The target was zebrafish (Danio rerio) WD repeat domain-containing protein 83 (wdr83).

Target sequence: MAFPQPRPQAPQLPQHLWRTVDCQQGAVRAVRFNADGNYLLTCGSDKSLKLWSVSRGTLLKTYSGHGYEVLDADGSYDNSQLCSCSSDKTVILWDVASGQVTRKLRGHAGKVNCVQFNEEATVMLSGSIDGTVRCWDTRSRRMEPIQILDESQDGISSLKVSEHELLTGSVDGRVRRYDLRMGQLQVDYIGSPITCVCFSRDGQCTLSSSLDSTVRLLDKSTGEMLGEYSGHVNKGYKLDCCLTDKDTHVLSCSEDGHVYYWDLVEGSLTLKLPVGKAVVQSLSFHPTEPRLLTSMEGRVQVWGAEPEDAAENES

Starting nanobody, numbered sequentially along its chain: QVQLVETGGGLVQPGGSLRLSCTASGFTFSTYWMNWVRQAPGKGLEWLSGISYSGGSTSYADSVKGRFTISRDNAKNTLYLQMNSLQPDDTAVYFCARSDWYGDSHLGYFDYWGQGTQVTVSS

Structure prediction before any mutation:
């Protein structure tokens, strides 16, 4: 008699707490993996940006120079540079090793909500409540942006860069996708203030979260809605959403202290991860592994798919 | 230096209407969300409505949805609340409040408040 093949395992989702970090930065407004997923960035309401080792949970460096809360940050692909943005209306480019400010860029008329390098780290893109996206040359000493995108009818809440494309989410309820190579713009109307946008890992879909407590998956090329995910609470905060490392699930922060996971295809709730009793404001999913960062108040937590020391339990 | 001054309150009959104004100074008005909040006699603060930087999005508490309309005129640094179908339980002091982001039930996010204007609904 032939033995049956083993049944497929359930998708490995980061649901086991590995580490808690008390950042001592006031509220942590954003938490981000770096490009390789070995480091994490914390954006503090105390005006600081901090770099941490994910595996050890240890502070590596503090970056001070913003005049108000740090709202977002990103690391360059080669780990040599950081960028950050703040309620002080500036974008800062940092040298990672020295901690020195390379450039402090002004021009936005309001708080800067989001910032990201392009893949080559030759450009930083920033989005502000002033309704503009600004593109900054990282290698030039010029203090003016090389491009200003002002199509939005209200503030910019989130942006992401992938290859030649820029995805933006606006308080005007629209998701905009710019083809920077061809100079083309696609607009998708969601109808509620956007809080976060991202691309799927395969580049075929866009994901958006909005203040109607709904996350939506759209076909990038047609704008067709492929999925709609709800049950969480997103009514008053700029909460993050994302996709898992293999595009199997949709995640969202929630004001009820949970991170919600939905099956991408079926749309059903798979997991309601209890993070705590306050708003889960930010999350970041590892680039290639089932590993999640969450922020809640001044605390960052690292979640993995297996318990630490996940040796097979013996009876 | 930041100032918010509400006007337009007063006495009105049940079913009547009022329009409140909030004039802002000391900051760049168009770069903040603006909100209306009220406090009925002996009650806590109740968020009513919020409006985004350029007015691209508005939101309302269920208690006022359909009856109240928030708007803003950034050229005049002025926030408005049109209140229709007023009832006695709408009697309150009405405040405008500034926030960095969407106004919500977490009233601690409002960093500057006006002095308030009294609205009284009685026959």
């Amino acid at each position: 008699m032939a033995f049956p093949q083993p049944r497929p395992q359930a998708p490995q989702l980061p649901q086991h707490l590995w580490r808690t970090v008390d950042c001592q930065q006031g509220a942590v407004r954003a938490v981000r993996f770096n490009a390789d997923g070995n480091y994490l960035l914390t954006c503090g309401s105390d005006k600081s940006l901090k770099l941490w080792s994910v595996s050890r949970g240890t502070l590596l460096k503090t970056y001070s120079g913003h005049g108000y809360e740090v709202l977002d940050a990103d690391g360059s692909y080669d780990n040599s540079q950081l960028c950050s943005c703040s309620s002080d209306k500036t974008v800062i480019l940092w040298d990672v090793a020295s901690g020195q400010v390379t450039r402090k860029l002004r021009g936005h008329a309001g708080k800067v909500n989001c910032v990201q390098f392009n893949e080559e780290a030759t450009v930083m893109l920033s989005g502000s409540i002033d309704g503009t996206v600004r593109c900054w040359d990282t290698r030039s000493r010029r203090m003016e942006p090389i491009q200003i995108l002002d199509e939005s009818q209200d503030g910019i809440s989130s942006l992401k860069v992938s290859e030649h494309e820029l995805l933006t989410g606006s308080v005007d309820g629209r998701v905009r996708r710019y083809d920077l190579r061809m100079g083309q713009l696609q607009v998708d109307y969601i109808g509620s203030p956007i809080t976060c946008v991202c691309f799927s890992r395969d580049g075929q879909c866009t994901l958006s979260s909005s203040l109607d407590s709904t996350v939506r998956l759209l076909d990038k090329s047609t704008g067709e809605m492929l999925g709609e995910y709800s049950g969480h609470v997103n009514k008053g905060y700029k909460l993050d959403c994302c996709l898992t490392d293999k595009d199997t699930h949709v995640l969202s922060c929630s004001e009820d202290g949970h991170v919600y996971y939905w099956d991408l295809v079926e749309g059903s709730l798979t997991l309601k991860l209890p993070v705590g009793k306050a708003v889960v404001q930010s999350l970041s999913f590892h680039p290639t592994e089932p590993r999640l960062l969450t922020s809640m108040e001044g605390r960052v937590q690292v979640w993995g798919a297996e318990p630490e020391d996940a040796a097979e339990n013996e009876s | 230096q930041v100032q918010l001054v509400e006007t337009g309150g007063g006495l009105v009959q049940p079913g009547g209407s009022l329009r409140l104004s909030c004039t802002a100074s000391g900051f760049t008005f168009s770069t903040y969300w603006m909100n209306w909040v009220r406090q009925a006699p002996g009650k806590g603060l109740e968020w009513l409505s919020g409006i985004s930087y350029s007015g691209g999005s508005t939101s309302y508490a269920d208690s006022v949805k359909g009856r109240f309309t928030i708007s803003r005129d950034n050229a005049k640094n002025t926030l408005y609340l049109q209140m229709n179908s007023l009832q006695p339980d709408d009697t309150a002091v009405y405040f405008c409040a500034r926030s960095d982001w969407y106004g919500d039930s977490h009233l601690g996010y409002f960093d500057y408040w006006g002095q308030g204007t009294q609205v009284t609904v009685s026959s």

All complexes here were modelled, and all binding outcomes were predicted from them rather than measured.

## Mutant 1: positions 33 and 102

With tyrosine in place of Trp33 in CDR1 and asparagine in place of Tyr102 in CDR3, the binder probably underperformed the starting design in silico. Trp33 had rested against target Val171, which the smaller tyrosine only grazed. Asn102 kept contact with target Leu211 and hydrogen-bonded to the Lys235 backbone, but binder Asp100 lost its salt bridge to target Lys111. Reduced hydrophobic coverage may have outweighed the new contacts, and the starting design remained the current lead.

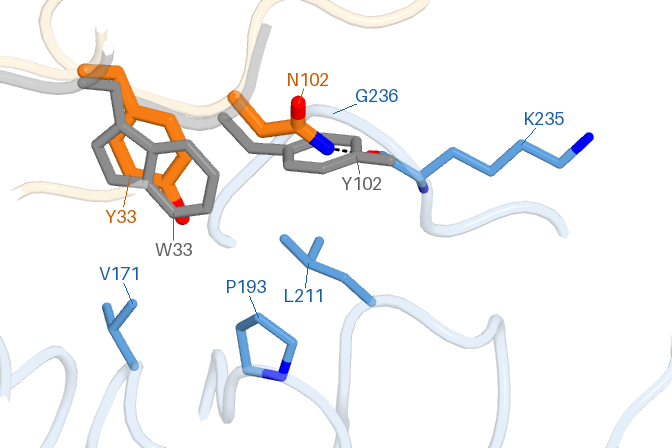
Tyrosine in place of Trp33 and asparagine in place of Tyr102, with old side chains gray, new ones orange, and target residues including Val171 and Leu211 blue. Each close-up shows one of several predicted models, with close polar atoms joined by dashes; a bond that most other predictions lack is treated as absent in the text.

## Mutant 2: positions 100, 101 and 106

Glutamate in place of Asp100, leucine in place of Trp101 and proline in place of His106, all in CDR3, brought a large predicted loss. Trp101 had lain against target Ser157, Tyr237 and Lys238, and Asp100 had paired with target Lys111, while His106 had no steady partner. The mutant could not be placed reliably, so any blame on the missing ring or proline's restricted backbone was conjecture.

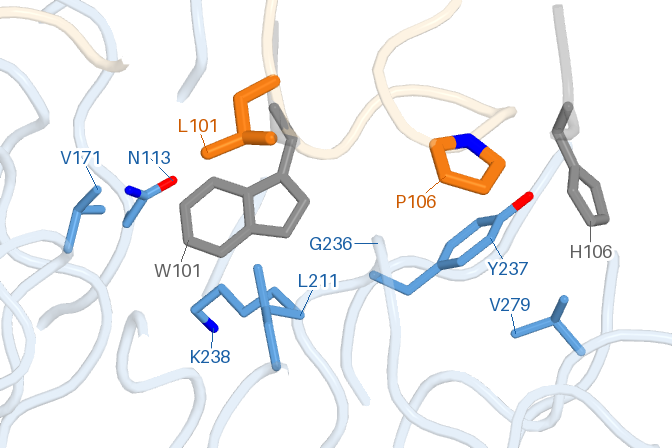
Leucine in place of Trp101 and proline in place of His106, with target Leu211, Tyr237 and Lys238.

## Mutant 3: positions 52 and 101

The modelled interface deteriorated sharply with tyrosine in place of Ser52 in CDR2 and arginine in place of Trp101. Ser52 had hydrogen-bonded to target Asp154, where a bulky ring might not fit, and arginine could have brought positive charge near target Lys238. No dependable complex emerged to test either idea.

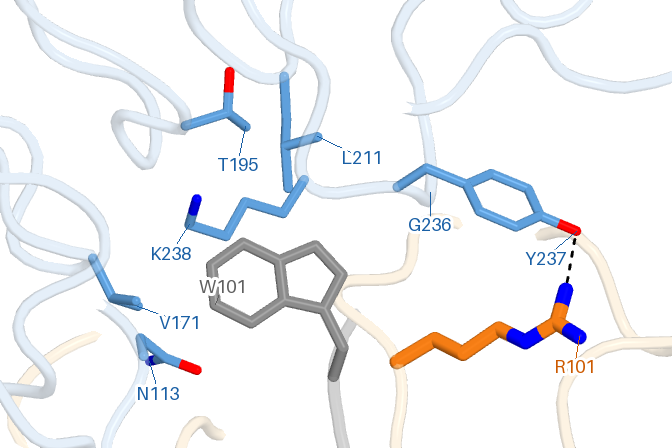
Arginine in place of Trp101, with target Leu211, Tyr237 and Lys238.

## Mutant 4: positions 31 and 100

Glutamate in place of Thr31 in CDR1, together with glutamate in place of Asp100, was predicted to be helpful. Glu31 preserved threonine's contact with target Ile129 and added a salt bridge to Lys89, while Glu100 maintained the bridge to target Lys111. The new charge pair was a plausible cause, although neither mutation was tested alone. This mutant became the current lead.

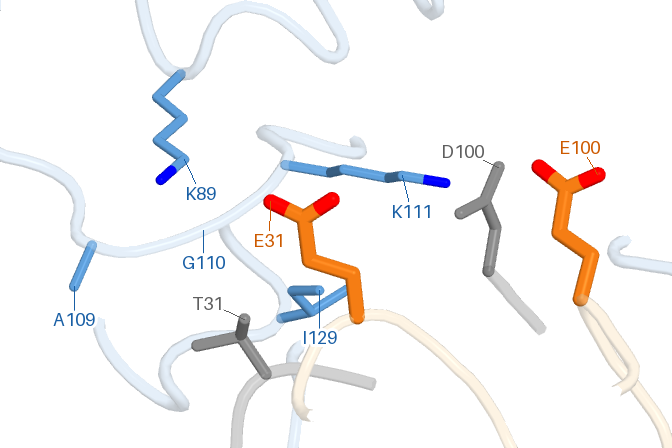
Glutamate in place of both Thr31 and Asp100, with target Lys89, Lys111 and Ile129.

## Mutant 5: position 101

Tyrosine in place of Trp101 gave a slight predicted gain. In the current lead, tryptophan had spread across target Ser157, Val171, Leu211 and Gly236 through Lys238, whereas tyrosine retained only Tyr237. Binder Asp104 also lost touch with target Lys235. These sparser contacts did not explain the gain, but Tyr101 was carried forward.

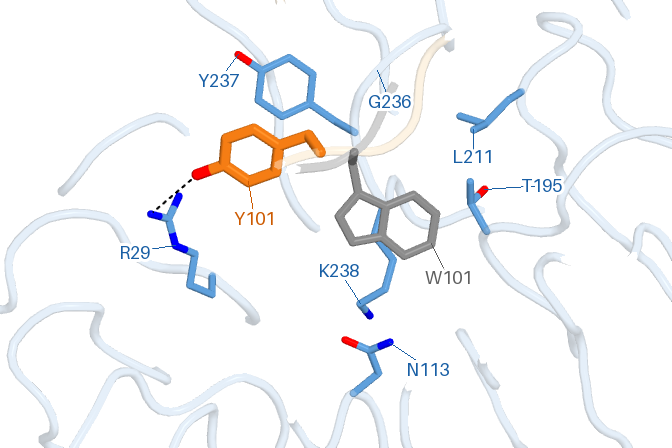
Tyrosine in place of Trp101, with target Leu211, Gly236, Tyr237 and Lys238.

## Mutant 6: positions 31, 53 and 101

This mutant had threonine in place of Glu31, threonine in place of Tyr53 in CDR2 and isoleucine in place of Tyr101, and it greatly underperformed the current lead in silico. Its position on the target was uncertain. The mutations removed the charge facing target Lys89, the ring covering target Ile129, Asp154 and Val171, and the ring against target Tyr237. Their individual costs could not be separated.

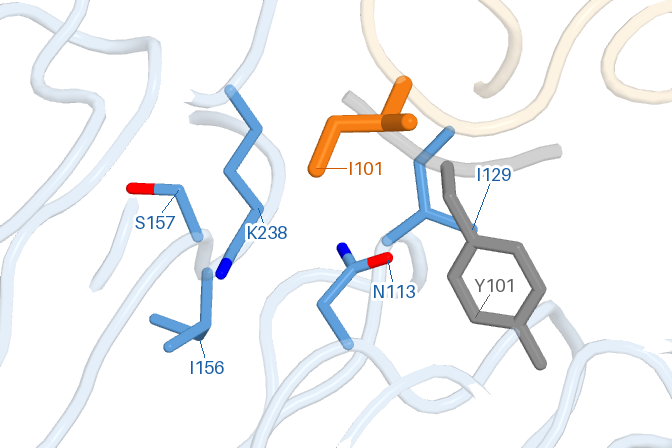
Isoleucine in place of Tyr101, with the old binder overlaid on the new pose and target Asn113, Ser157 and Lys238 drawn.

## Mutant 7: position 57

Tyrosine in place of Ser57 in CDR2 was predicted to be harmless but no help. Serine had touched target Val171, and the ring met Pro193 instead. Binder Asp104 gained a salt bridge to target Lys235, while binder Tyr53 and Tyr109 lost some packing. These shifts may have cancelled out, and Ser57 stayed.

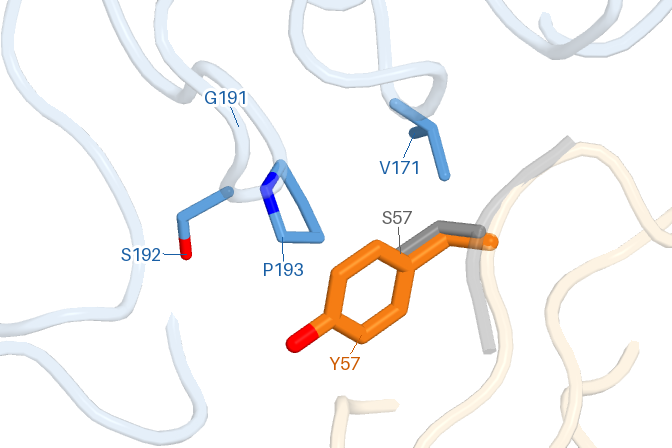
Tyrosine in place of Ser57, with target Val171 and Pro193.

## Mutant 8: position 101

Phenylalanine in place of Tyr101 left predicted binding about the same. Without its hydroxyl, the ring exchanged target Tyr237 for Thr195, Leu211 and Lys238, while binder Tyr102 traded target Leu211 for Asn113 and Ser157. The loop apparently had comparable ways to settle, and the current lead kept Tyr101.

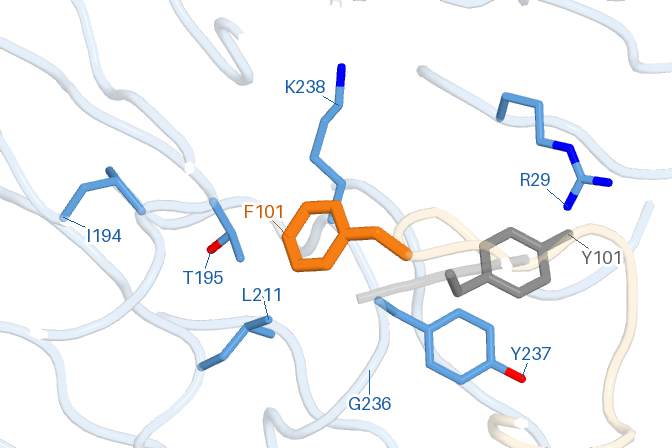
Phenylalanine in place of Tyr101, with target Thr195, Leu211, Tyr237 and Lys238.

## Mutant 9: positions 101 and 102

With isoleucine in place of Tyr101 and phenylalanine in place of Tyr102, the modelled interface improved slightly. Ile101 touched target Gly236 rather than Tyr237. Phe102 kept tyrosine's contacts with target Val171, Leu211 and Lys238, added Ser157, Thr195 and Tyr237, and made a backbone-to-backbone hydrogen bond with Gly236.

A less polar ring beside a smaller neighbour may have seated better on this partly hydrophobic surface, offsetting hydrogen bonds lost by binder Ser54. Both mutations entered the current lead.

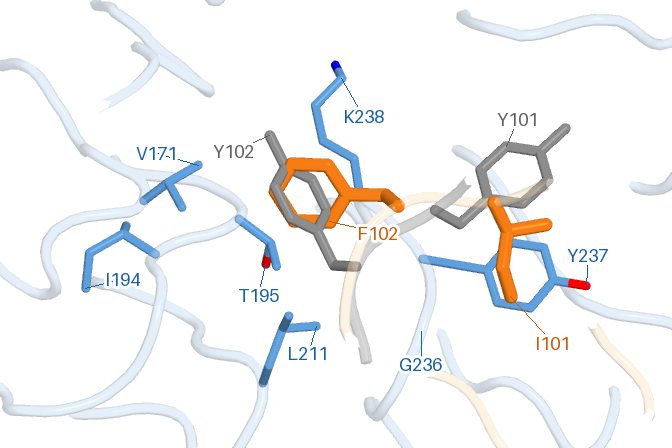
Isoleucine in place of Tyr101 and phenylalanine in place of Tyr102, with target Val171, Leu211 and Gly236.

## Mutant 10: positions 31, 103 and 104

Threonine in place of Glu31, tryptophan in place of Gly103 and glutamate in place of Asp104 were together predicted to be very harmful. In CDR3, Gly103 had only brushed target Gly236, and Asp104 had lacked a stable contact. No trustworthy arrangement was found for the mutant. Replacing a flexible glycine may have disturbed neighbouring Phe102, and threonine could not supply the charge that had paired with target Lys89.

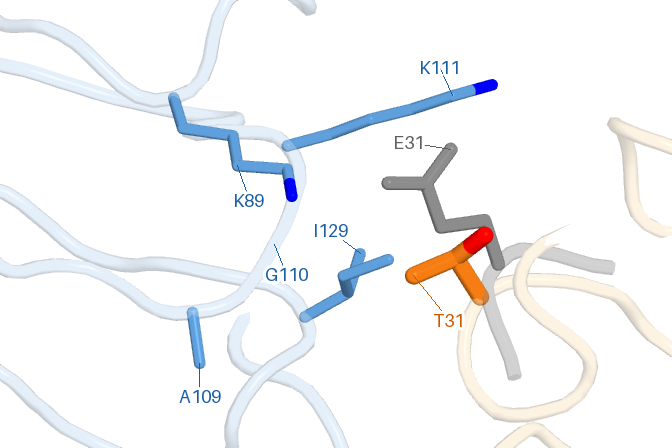
Threonine in place of Glu31, with target Lys89 and Ile129.

## Mutant 11: position 102

Tryptophan in place of Phe102 roughly matched the current lead in silico. The larger ring kept most of the packing and the backbone bond to target Gly236, suggesting room for either aromatic. Binder His106 gained contacts with target Lys235, while binder Glu31 lost its bridge to target Lys89, so that bridge appeared dispensable here. Phe102 was retained.

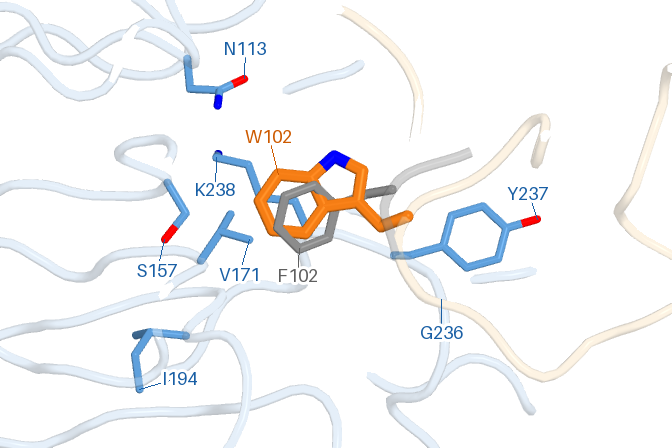
Tryptophan in place of Phe102, with target Ser157, Val171, Gly236 and Lys238.

## Mutant 12: positions 53 and 102

A large predicted loss followed from serine in place of Tyr53 and tyrosine in place of Phe102. The new contacts could not be assigned reliably, but serine was probably too small to cover target Ile129, Asp154 and Val171 as Tyr53 had. Tyr102 had served in earlier leads, although its hydroxyl might have fitted less well with Ile101 next door.

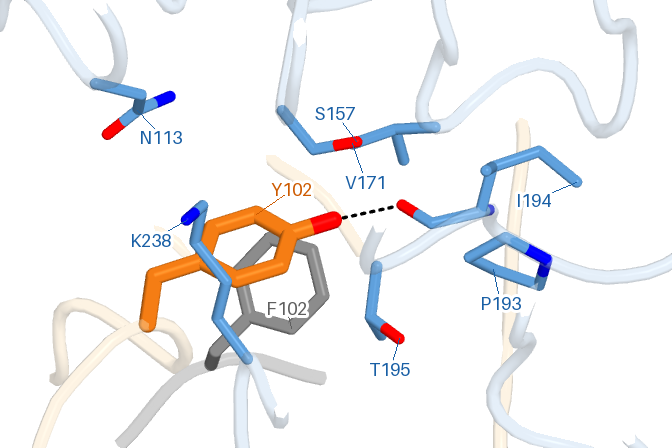
Tyrosine in place of Phe102, with target Ser157, Val171 and Thr195.

## Mutant 13: positions 33, 53 and 57

Tyrosine in place of Trp33, alanine in place of Tyr53 and tyrosine in place of Ser57 made the modelled interface deteriorate severely, leaving no credible binding geometry. Trp33 had covered target Val171, Pro193 and Leu211, next to the patch under binder Tyr53. Since Tyr57 alone had been neutral in an earlier lead, shrinking those two aromatic side chains was the likelier cause.

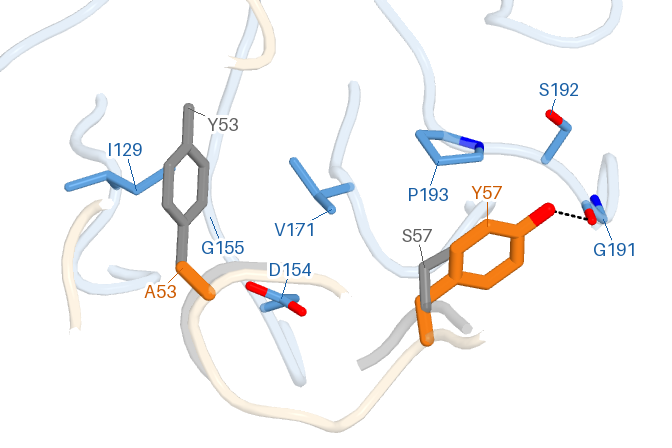
Alanine in place of Tyr53 and tyrosine in place of Ser57, with target Ile129, Asp154, Val171 and Pro193.

## Mutant 14: positions 31, 99 and 102

Carrying threonine in place of Glu31, aspartate in place of Ser99 in CDR3 and tyrosine in place of Phe102, the binder underperformed by a wide margin in silico. Ser99 had made no lasting target contact, and the mutant's placement was unresolved, so contacts offered little explanation. Thr31 and Tyr102 had coexisted in the starting design, hinting that the new charge or the changed loop around them mattered.

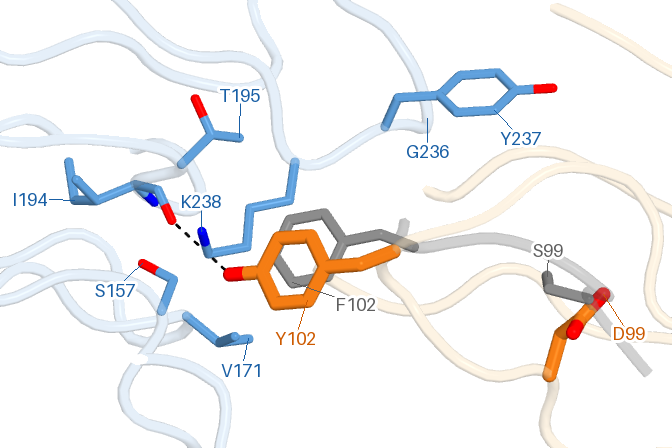
Aspartate in place of Ser99 and tyrosine in place of Phe102, with target Val171, Tyr237 and Lys238.

## The final design

Mutant 9 was the best overall, with glutamate in place of both Thr31 and Asp100, isoleucine in place of Trp101 and phenylalanine in place of Tyr102. It far outperformed the starting design in silico, and its interface was predicted with moderate confidence.

Final sequence: QVQLVETGGGLVQPGGSLRLSCTASGFTFSEYWMNWVRQAPGKGLEWLSGISYSGGSTSYADSVKGRFTISRDNAKNTLYLQMNSLQPDDTAVYFCARSEIFGDSHLGYFDYWGQGTQVTVSS

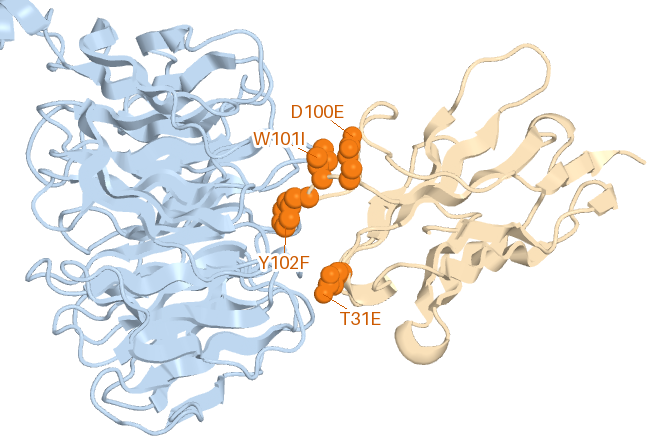
The whole final complex, with the target pale blue, the binder pale orange and side chains that differ from the start as orange spheres.

## What the predictions favored

The predictions favored aromatic side chains around target Val171: binder Trp33 toward Pro193 and Leu211, binder Tyr53 toward Ile129, and phenylalanine or tryptophan at 102, backbone-bonded to target Gly236. Small binder residues at 52 and 54 through 56 supplied hydrogen bonds to target Asp154. Glutamates at 31 and 100 were favored as a pair, though of their salt bridges only the one to target Lys89 was evident in the final complex. Position 101 was more permissive, accepting tyrosine, phenylalanine or, alongside Phe102, isoleucine.

The predictions disfavored every mutant that shrank Tyr53 or restored Thr31, along with those that put bulk at 52 or 103, aspartate at 99, leucine or arginine at 101, or proline at 106. All these mutations came in combinations, so each is a risk to avoid rather than an established cause of loss.